# Mutating a nanobody against a DUF2188 domain-containing protein

The target is a DUF2188 domain-containing protein from candidate phyla bacteria, and the sequence used may represent just one domain.

Target sequence: MSNYHVMKRSDGGWEDKREHADRAARVYENQKEAITGAEQHAHNSGGGEVKIHRSDNNQIREAYTIPPAKDPFPPKG

Starting nanobody (VHH): QVQLQESGGGLVQAGGSLRLSCAASGSIDSLYIMTWYRQAPGKQREWVATMFRLGGTQYASSVEGRFTLSRDNAKNTVYLQMNSLKPEDTAVYYCNLYDHYRGYWGQGTQVTVSS

Structure prediction before any mutation:
């Protein structure tokens, strides 16, 4: 289960980055592609959250849950 | 409060087609993630396909090329078109919706594929 961050890059592109990773998982031309990529990565990693940062600073402005691609969340309820 | 209703299941011969619907009612965000899972008797529930918030799709390898997702945003409904059905596709199909942090499940719809 892994969380992914969507951020604007200093070079003008966009990235998604696994939480606690040193490097971006992938770089994209626009935010929409980065969001979709982050959702796919979280989905494939057993679920988690996608956290979208503001383009003008590093503050998270939105976060939401991504269900898993394999075993759904157990029990909850 | 959100309620999900699956429909479109039934009995079909191998090679046939069905279209499942998952309709959401109630107060939901216009952006949501809808996922299909399925469970055959005596087996663990498995992931089938996902439509992400912005329309991207991803499919399990066992169904890729045969199943297709589509969405009608005006009706808050996601469709699963199932073509070239095989007996191995027999299962109860469940839709799941996440609206930010809230997850919802439908009751399931039975799909039975006979040889």
């Amino acid at each position: 289960m892994s969380n992914y961050h969507v951020m604007k890059r200093s070079d003008g592109g966009w990235e998604d980055k696994r939480e606690h990773a040193d490097r971006a998982a992938r770089v994209y031309e626009n935010q929409k592609e980065a969001i979709t990529g982050a959702e796919q990565h979280a989905h494939n990693s057993g679920g988690g959250e996608v956290k979208i940062h503001r383009s003008d600073n590093n503050q998270i402005r939105e976060a939401y849950t991504i269900p898993p691609a394999k075993d759904p969340f157990p029990p909850k309820g | 409060q959100v309620q999900l209703q699956e429909s479109g299941g039934g009995l079909v011969q191998a090679g046939g087609s069905l279209r499942l619907s998952c309709a959401a009612s109630g107060s939901i965000d216009s952006l949501y993630i809808m996922t299909w899972y399925r469970q055959a008797p005596g087996k663990q529930r498995e992931w089938v396909a996902t439509m992400f918030r912005l329309g991207g799709t991803q499919y399990a390898s066992s169904v890729e090329g045969r199943f297709t997702l589509s969405r009608d945003n005006a009706k808050n409904t996601v469709y699963l078109q199932m073509n070239s059905l095989k007996p191995e596709d027999t299962a109860v199909y469940y839709c799941n919706l996440y609206d930010h942090y809230r997850g919802y499940w439908g009751q399931g719809t039975q799909v039975t594929v006979s040889s």

Residues are numbered sequentially along each chain, not by an antibody scheme. All structures and changes in binding are computed, and none is confirmed by measurement.

The nanobody sits across a helix, a strand and a loop of the target. Its CDR2 lies against the helix, from target Lys32 to Asn44. CDR3 follows the strand around target Glu62 to Thr65, with Ile33 of CDR1 alongside. Framework residues Tyr37, Arg45 and Trp47 meet the target's proline-rich loop.

Each mutant is compared with the parent sequence, meaning the best design so far, initially the starting nanobody. All mutations are in the binder.

## Arg53Ile/His100Thr

Arg53 in CDR2 forms a salt bridge with target Glu62, and His100 in CDR3 hydrogen-bonds to the same glutamate. Both rest against target Tyr64.

The predicted effect on affinity is strongly detrimental. No reliable binding mode emerges, perhaps because the shorter, uncharged replacements leave Glu62 without a partner.

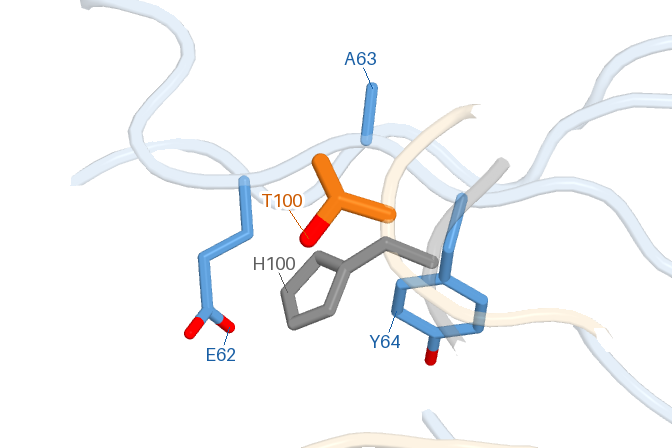
His100Thr is shown near target Glu62, Ala63 and Tyr64, with the old side chain gray, the new one orange and target residues blue. Throughout, dashed lines are the polar contacts of just the one model drawn; only those that persist from model to model count as bonds in the text.

## Thr50Arg/Tyr101His

Thr50 in CDR2 hydrogen-bonds to target His43. Tyr101 in CDR3 lies against target Glu49, Ala63 and Tyr64 and bonds to the Ala63 backbone.

Modelled binding after these mutations is greatly improved. Arg50 keeps the His43 bond and reaches the backbone of target Pro67 and Pro68, while His101 trades the Ala63 bond for one to Glu49. The framework gains backbone bonds to target Ala69 and Asp71, although Trp47 loses its bond to His43.

Arginine's long side chain plausibly helps by bridging helix and loop, where proline-rich backbone offers carbonyls but few hydrogen-bond donors. Either mutation could contribute, and both enter the parent sequence.

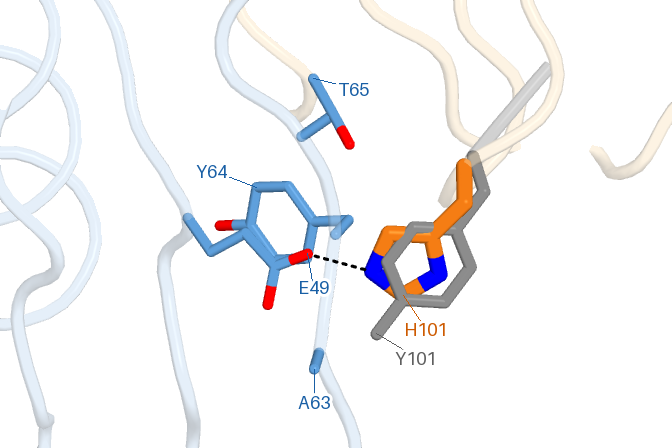
Tyr101His is shown with target Glu49, Ala63, Tyr64 and Thr65.

## Arg50Thr/Tyr98Phe

Arg50 now links the target's helix and loop, and Tyr98 in CDR3 rests on target Thr65 and Pro67.

According to the prediction, this pair makes the binder much worse at holding the target. Phe98 keeps the tyrosine's contacts and adds target Phe73. Thr50, however, reaches only His43, and the framework's new backbone bonds disappear. The broken bridge is the likelier cause.

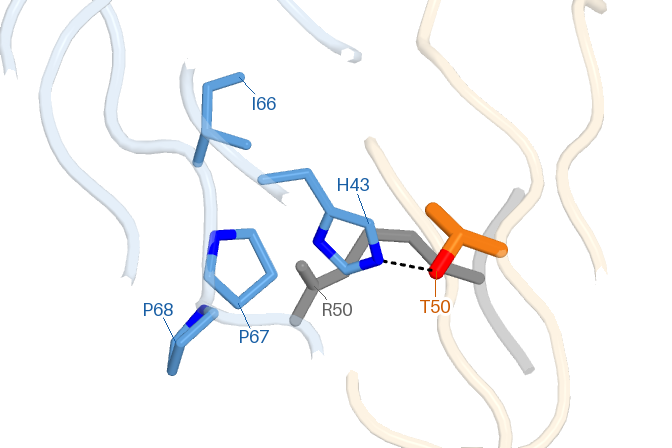
Arg50Thr is shown with target His43, Ile66, Pro67 and Pro68.

## Ile33Glu/Arg50Pro

Ile33 lies against target Tyr64 and Ile66, while Arg50 bonds to target His43 and the loop backbone.

The computed effect on affinity is severely detrimental, and the complex has no dependable arrangement. Glutamate may be poorly suited to a largely nonpolar patch, and proline cannot donate arginine's hydrogen bonds.

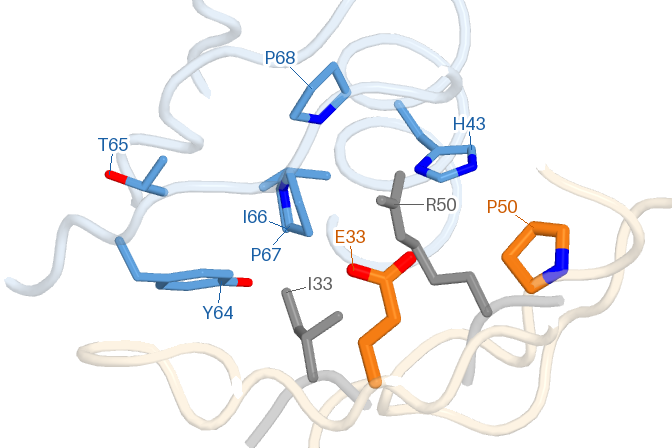
Ile33Glu/Arg50Pro is shown with target His43 and Tyr64 through Pro68.

## Asn96Pro/His101Tyr

Asn96 in CDR3 only grazes target Pro67, whereas His101 hydrogen-bonds to target Glu49.

Predicted binding is sharply reduced, and the nanobody cannot be placed with confidence. Tyrosine is the original residue at position 101 and compatible with the starting complex, so suspicion also falls on proline, which may distort the base of CDR3.

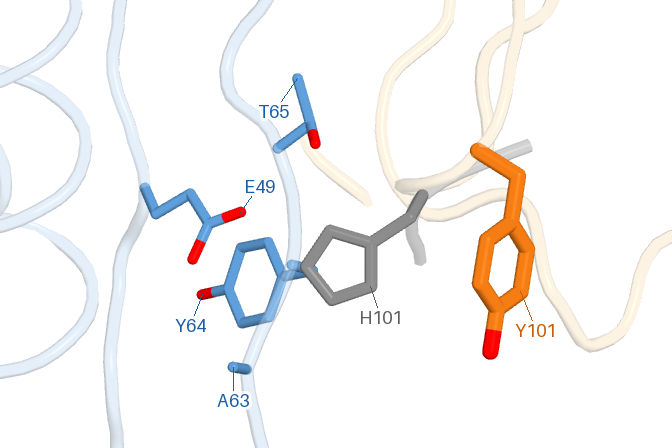
His101Tyr is overlaid on the parent's pose beside target Glu49, Ala63, Tyr64 and Thr65.

## Arg53Tyr/Asn96Phe

Arg53 pairs with target Glu62, and Asn96 makes marginal contact with target Pro67.

The model makes this mutant far worse at holding the target and finds no convincing pose. Tyrosine cannot form the salt bridge, and phenylalanine may crowd the space occupied by the smaller asparagine.

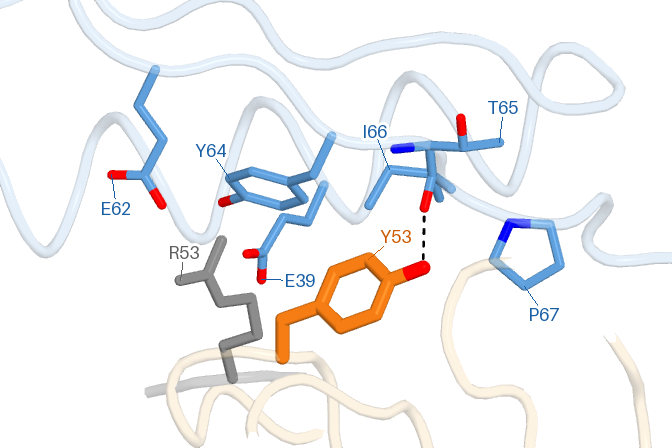
Arg53Tyr is shown with target Glu39, Glu62 and Tyr64 through Pro67.

## His100Lys/His101Tyr

His100 bonds to target Glu62, rests on Tyr64 and pairs backbone to backbone with Thr65. His101 bonds to target Glu49.

The expected effect on affinity is strongly detrimental. Lys100 merely touches Glu62, and Tyr101 makes no lasting contact. CDR3 appears to loosen from the strand, suggesting that a positive charge near the glutamate is not enough to hold it.

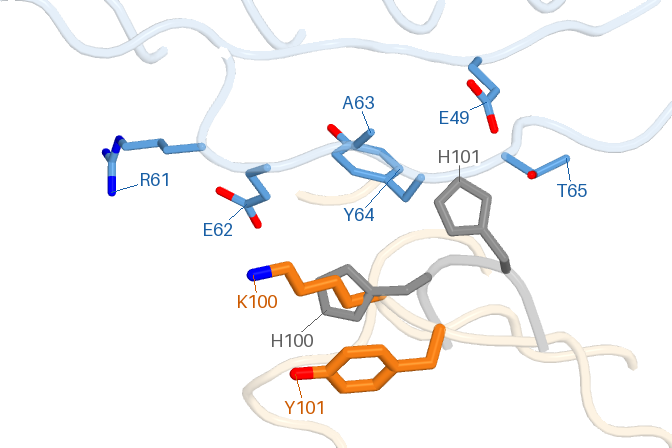
His100Lys/His101Tyr is shown with target Glu49 and Arg61 through Thr65.

## Arg50Ser/Tyr98Glu

Arg50 and Tyr98 both contact target Pro67, with Arg50 also bonding to target His43.

Computed binding is greatly reduced, with no trustworthy pose. Serine is probably too short to span helix and loop, and glutamate lacks the flat aromatic face that suits a proline ring.

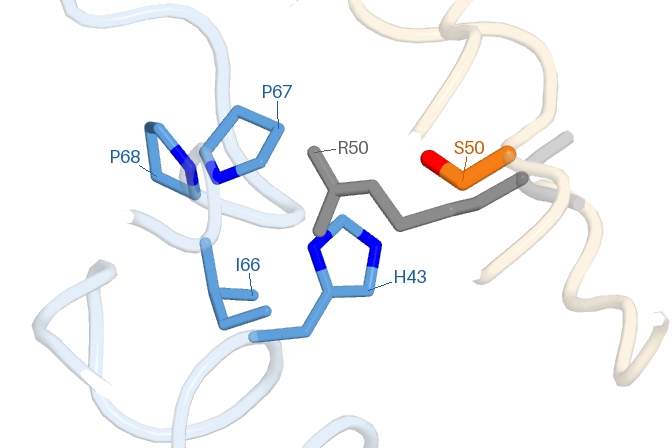
Arg50Ser is shown with target His43, Ile66, Pro67 and Pro68.

## Arg53Tyr/His100Leu

Arg53 and His100 both make polar contacts with target Glu62 and lean on Tyr64.

The prediction leaves this binder much less able to hold the target, and its placement is uncertain. As with Arg53Ile/His100Thr, replacing both partners of Glu62 may leave its charge poorly compensated.

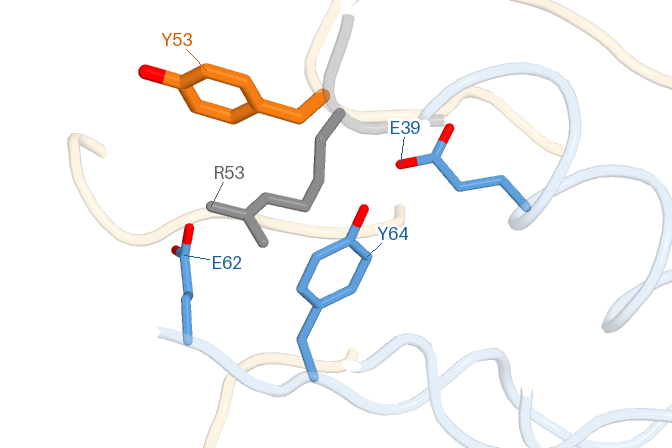
Arg53Tyr is overlaid on the parent's pose beside target Glu39, Glu62 and Tyr64.

## Ile33Tyr/Arg53Lys

Ile33 covers target Tyr64 and Ile66, and Arg53 reaches across to target Glu62.

The modelled effect on affinity is severely detrimental, and no clear binding mode remains. Lysine preserves the charge but lacks arginine's flat guanidinium group, while tyrosine may be too bulky for position 33. Either could be responsible.

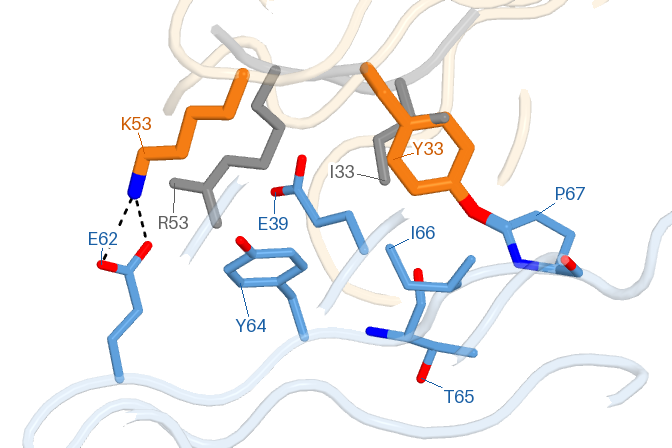
Ile33Tyr/Arg53Lys is shown with target Glu39, Glu62 and Tyr64 through Pro67.

## Phe52Leu/Arg53Tyr

Phe52 in CDR2 sits against target Glu39, His43 and Ile66, next to the salt bridge made by Arg53.

Binding to the target is predicted to be reduced. Leu52 retains only Glu39. Tyr53 bonds to Glu39 through its backbone and lies against target Ile52, Glu62 and Tyr64, while His100 loses some packing. The new contacts apparently do not repay the loss of the phenyl ring and the ion pair.

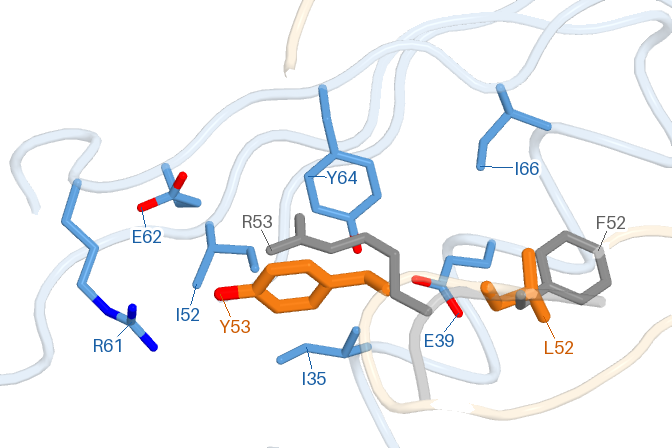
Phe52Leu/Arg53Tyr is shown with target Ile35, Glu39, Ile52, Arg61, Glu62, Tyr64 and Ile66.

## Leu54Gln/Tyr98Leu

Leu54 in CDR2 rests on target Lys32 and Ile35 in the helix, and Tyr98 covers target Thr65 and Pro67.

According to the model, the pair makes the binder far worse at holding the target, with no reliable pose. Glutamine brings a polar amide to a hydrophobic contact, and leucine may fit the proline less well than a ring does.

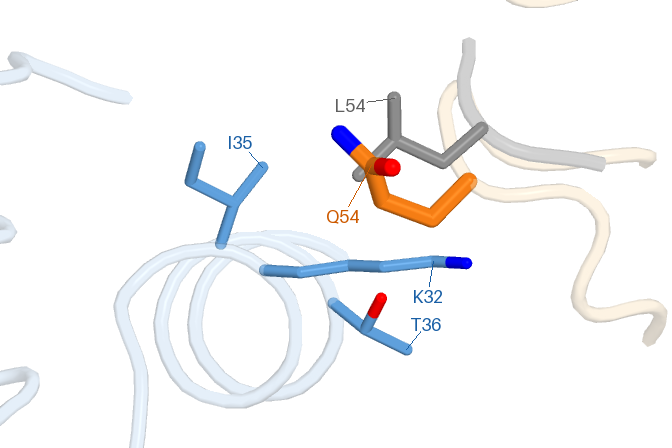
Leu54Gln is shown with target Lys32, Ile35 and Thr36.

## Phe52Asp/Arg53Tyr

Phe52 touches target Glu39, His43 and Ile66, and Arg53 pairs with target Glu62.

The predicted effect on affinity is strongly detrimental, and the pose is unresolved. This mutant differs from Phe52Leu/Arg53Tyr only at position 52, so aspartate accounts for the further decline. Repulsion from Glu39 and lost nonpolar surface are likely reasons.

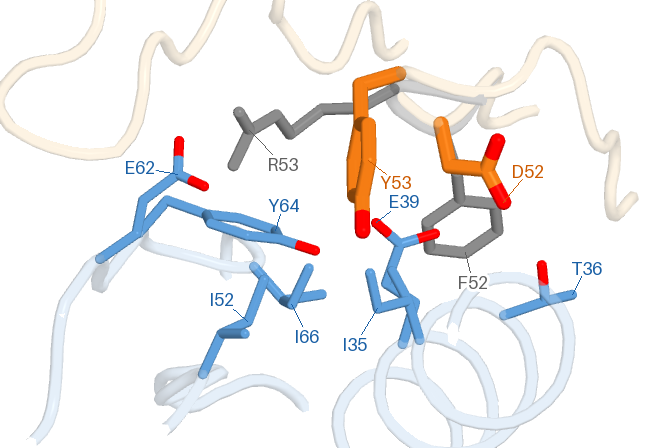
Phe52Asp/Arg53Tyr is overlaid on the parent's pose beside target Ile35, Thr36, Glu39, Ile52, Glu62, Tyr64 and Ile66.

## Thr35Ser/Tyr98Gly

Binder Thr35 in CDR1 just brushes target Pro67, which Tyr98 contacts more fully.

Modelled binding is sharply reduced, without a credible arrangement of the complex. Serine is a modest change, but glycine removes the whole ring and adds backbone flexibility, making it the more probable cause.

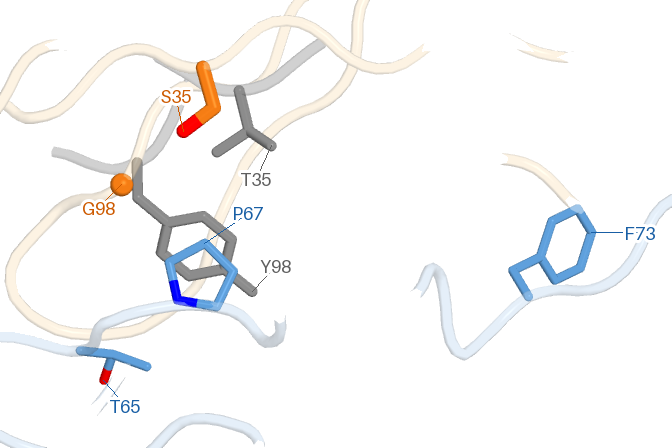
Thr35Ser/Tyr98Gly is shown with target Thr65, Pro67 and Phe73.

## Ile33Glu/Phe52Val

Ile33 and Phe52 both touch target Ile66, with Phe52 extending to the target helix.

The calculation makes this binder much worse at holding the target and cannot position it confidently. Adding a charge and shrinking a side chain probably disrupt the hydrophobic cluster around Ile66.

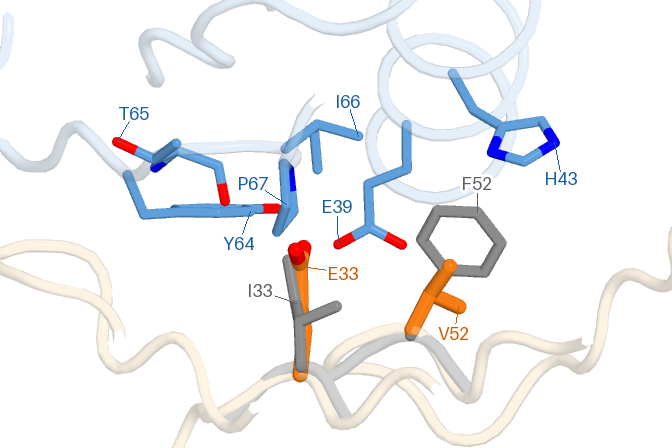
Ile33Glu/Phe52Val is overlaid on the parent's pose beside target Glu39, His43 and Tyr64 through Pro67.

## Arg50Lys/His100Phe

Arg50 hydrogen-bonds to target His43 and the backbone of Pro67 and Pro68. His100 bonds to target Glu62 and the Thr65 backbone.

The computed effect on affinity is detrimental. Lys50 keeps the Pro67 bond but loses those to His43 and Pro68. Phe100 preserves the packing and backbone pairing but cannot bond to Glu62. Similar shapes seem to maintain the pose, with poorer hydrogen bonding.

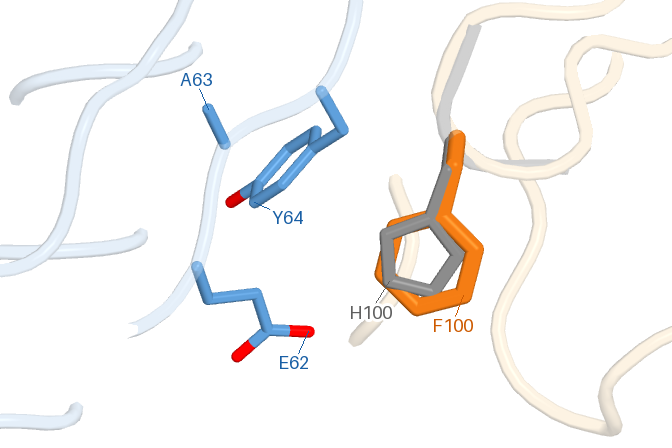
His100Phe is shown with target Glu62, Ala63 and Tyr64.

## Tyr98Arg/His101Arg

Tyr98 lies on target Thr65 and Pro67, while His101 bonds to target Glu49 and touches Ala63 and Tyr64.

Expected binding is greatly reduced. Arg98 retains only Pro67, Arg101 finds no stable partner, and the unmutated His100 loses its bonds to target Glu62 and Thr65. The long, flexible side chains may unsettle CDR3 as a whole.

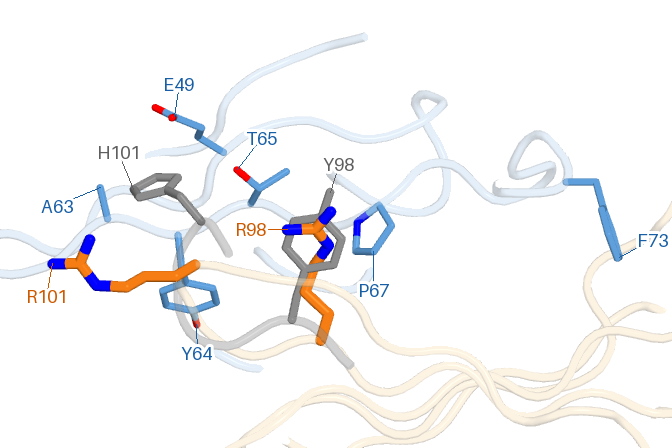
Tyr98Arg/His101Arg is shown with target Glu49, Ala63, Tyr64, Thr65, Pro67 and Phe73.

## Gln58Leu/Tyr98Phe

Gln58 in CDR2 touches target His43, having lost its starting hydrogen bond to Asn44. Tyr98 rests on target Thr65 and Pro67.

According to the prediction, these mutations make the binder better at holding the target. Leu58 covers target Gln40 as well as His43, and Phe98 keeps the tyrosine's contacts. Phe52 also gains Gln40, while Tyr37 shifts its hydrogen bond from the backbone of target Pro68 to that of Ala69.

Closer nonpolar packing on the helix is a plausible reason, although neither mutation is tested alone. Both enter the parent sequence. The tolerance of Phe98 here also supports blaming threonine in Arg50Thr/Tyr98Phe.

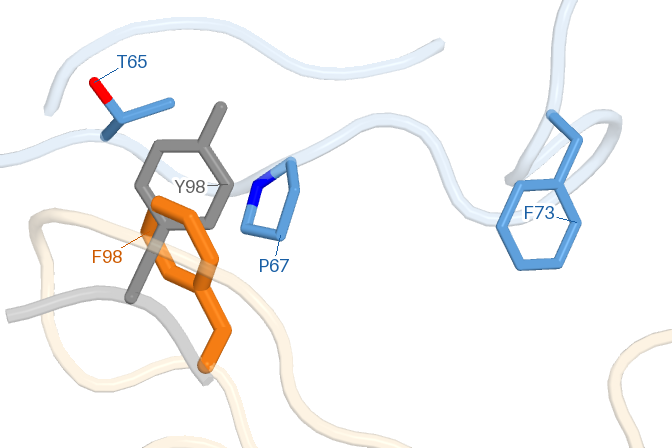
Tyr98Phe is shown with target Thr65, Pro67 and Phe73.

## Phe52Gly/Arg53Ile

In the new parent, Phe52 contacts target Glu39, Gln40, His43 and Ile66, and Arg53 still pairs with target Glu62.

The predicted effect on affinity is detrimental. The nanobody shifts, and Gly52 scarcely reaches Glu39. Ile53 settles against target Ile35 and Tyr64 and bonds to Glu39 through its backbone. This repacking probably offsets only part of the lost ring and salt bridge.

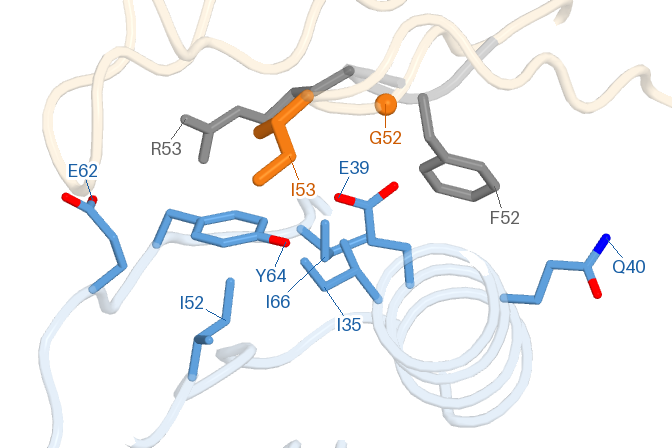
Phe52Gly/Arg53Ile is shown with target Ile35, Glu39, Gln40, Ile52, Glu62, Tyr64 and Ile66.

## The resulting design

The best design carries Thr50Arg/Gln58Leu/Tyr98Phe/Tyr101His. It is predicted to bind far better than the starting nanobody, and its interface is modelled with confidence.

Final sequence: QVQLQESGGGLVQAGGSLRLSCAASGSIDSLYIMTWYRQAPGKQREWVARMFRLGGTLYASSVEGRFTLSRDNAKNTVYLQMNSLKPEDTAVYYCNLFDHHRGYWGQGTQVTVSS

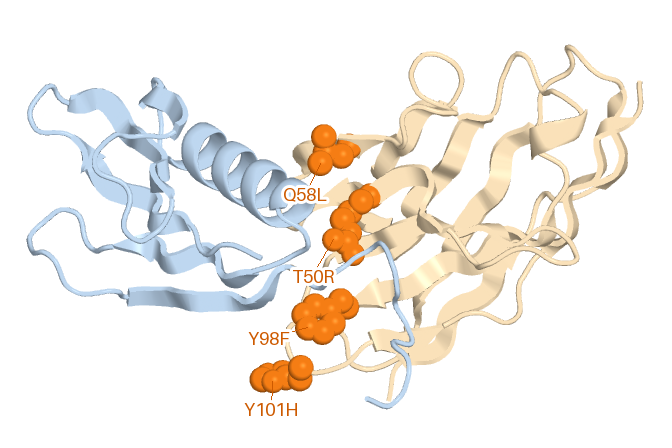
The final complex is shown with the target pale blue, the binder pale orange and side chains that differ from the start as orange spheres.

## What this target wants from a binder

The predictions favor a binder that grips helix, strand and loop together. Because the mutations come in pairs, preferences at single positions are largely inferences.

In CDR2, they favor arginine at position 50, linking target His43 to the Pro67 backbone, and at position 53, pairing with target Glu62. Mutants with lysine at either position fare worse. Phe52, Leu54 and Leu58 supply nonpolar surface along the helix, and Ile33 of CDR1 joins Phe52 against target Ile66.

In CDR3, position 98 suits an aromatic ring over target Thr65 and Pro67, with no apparent need for a hydroxyl. Histidine is favored at positions 100 and 101, although their earlier hydrogen bonds are not evident in the final model, where His100 rests on target Tyr64. Framework Tyr37, Trp47 and Trp105 contact the target loop.

The predictions argue against acidic residues at positions 33, 52 and 98, smaller side chains at 50, 52 and 98, proline or bulk at 96, and long basic side chains in place of the CDR3 rings.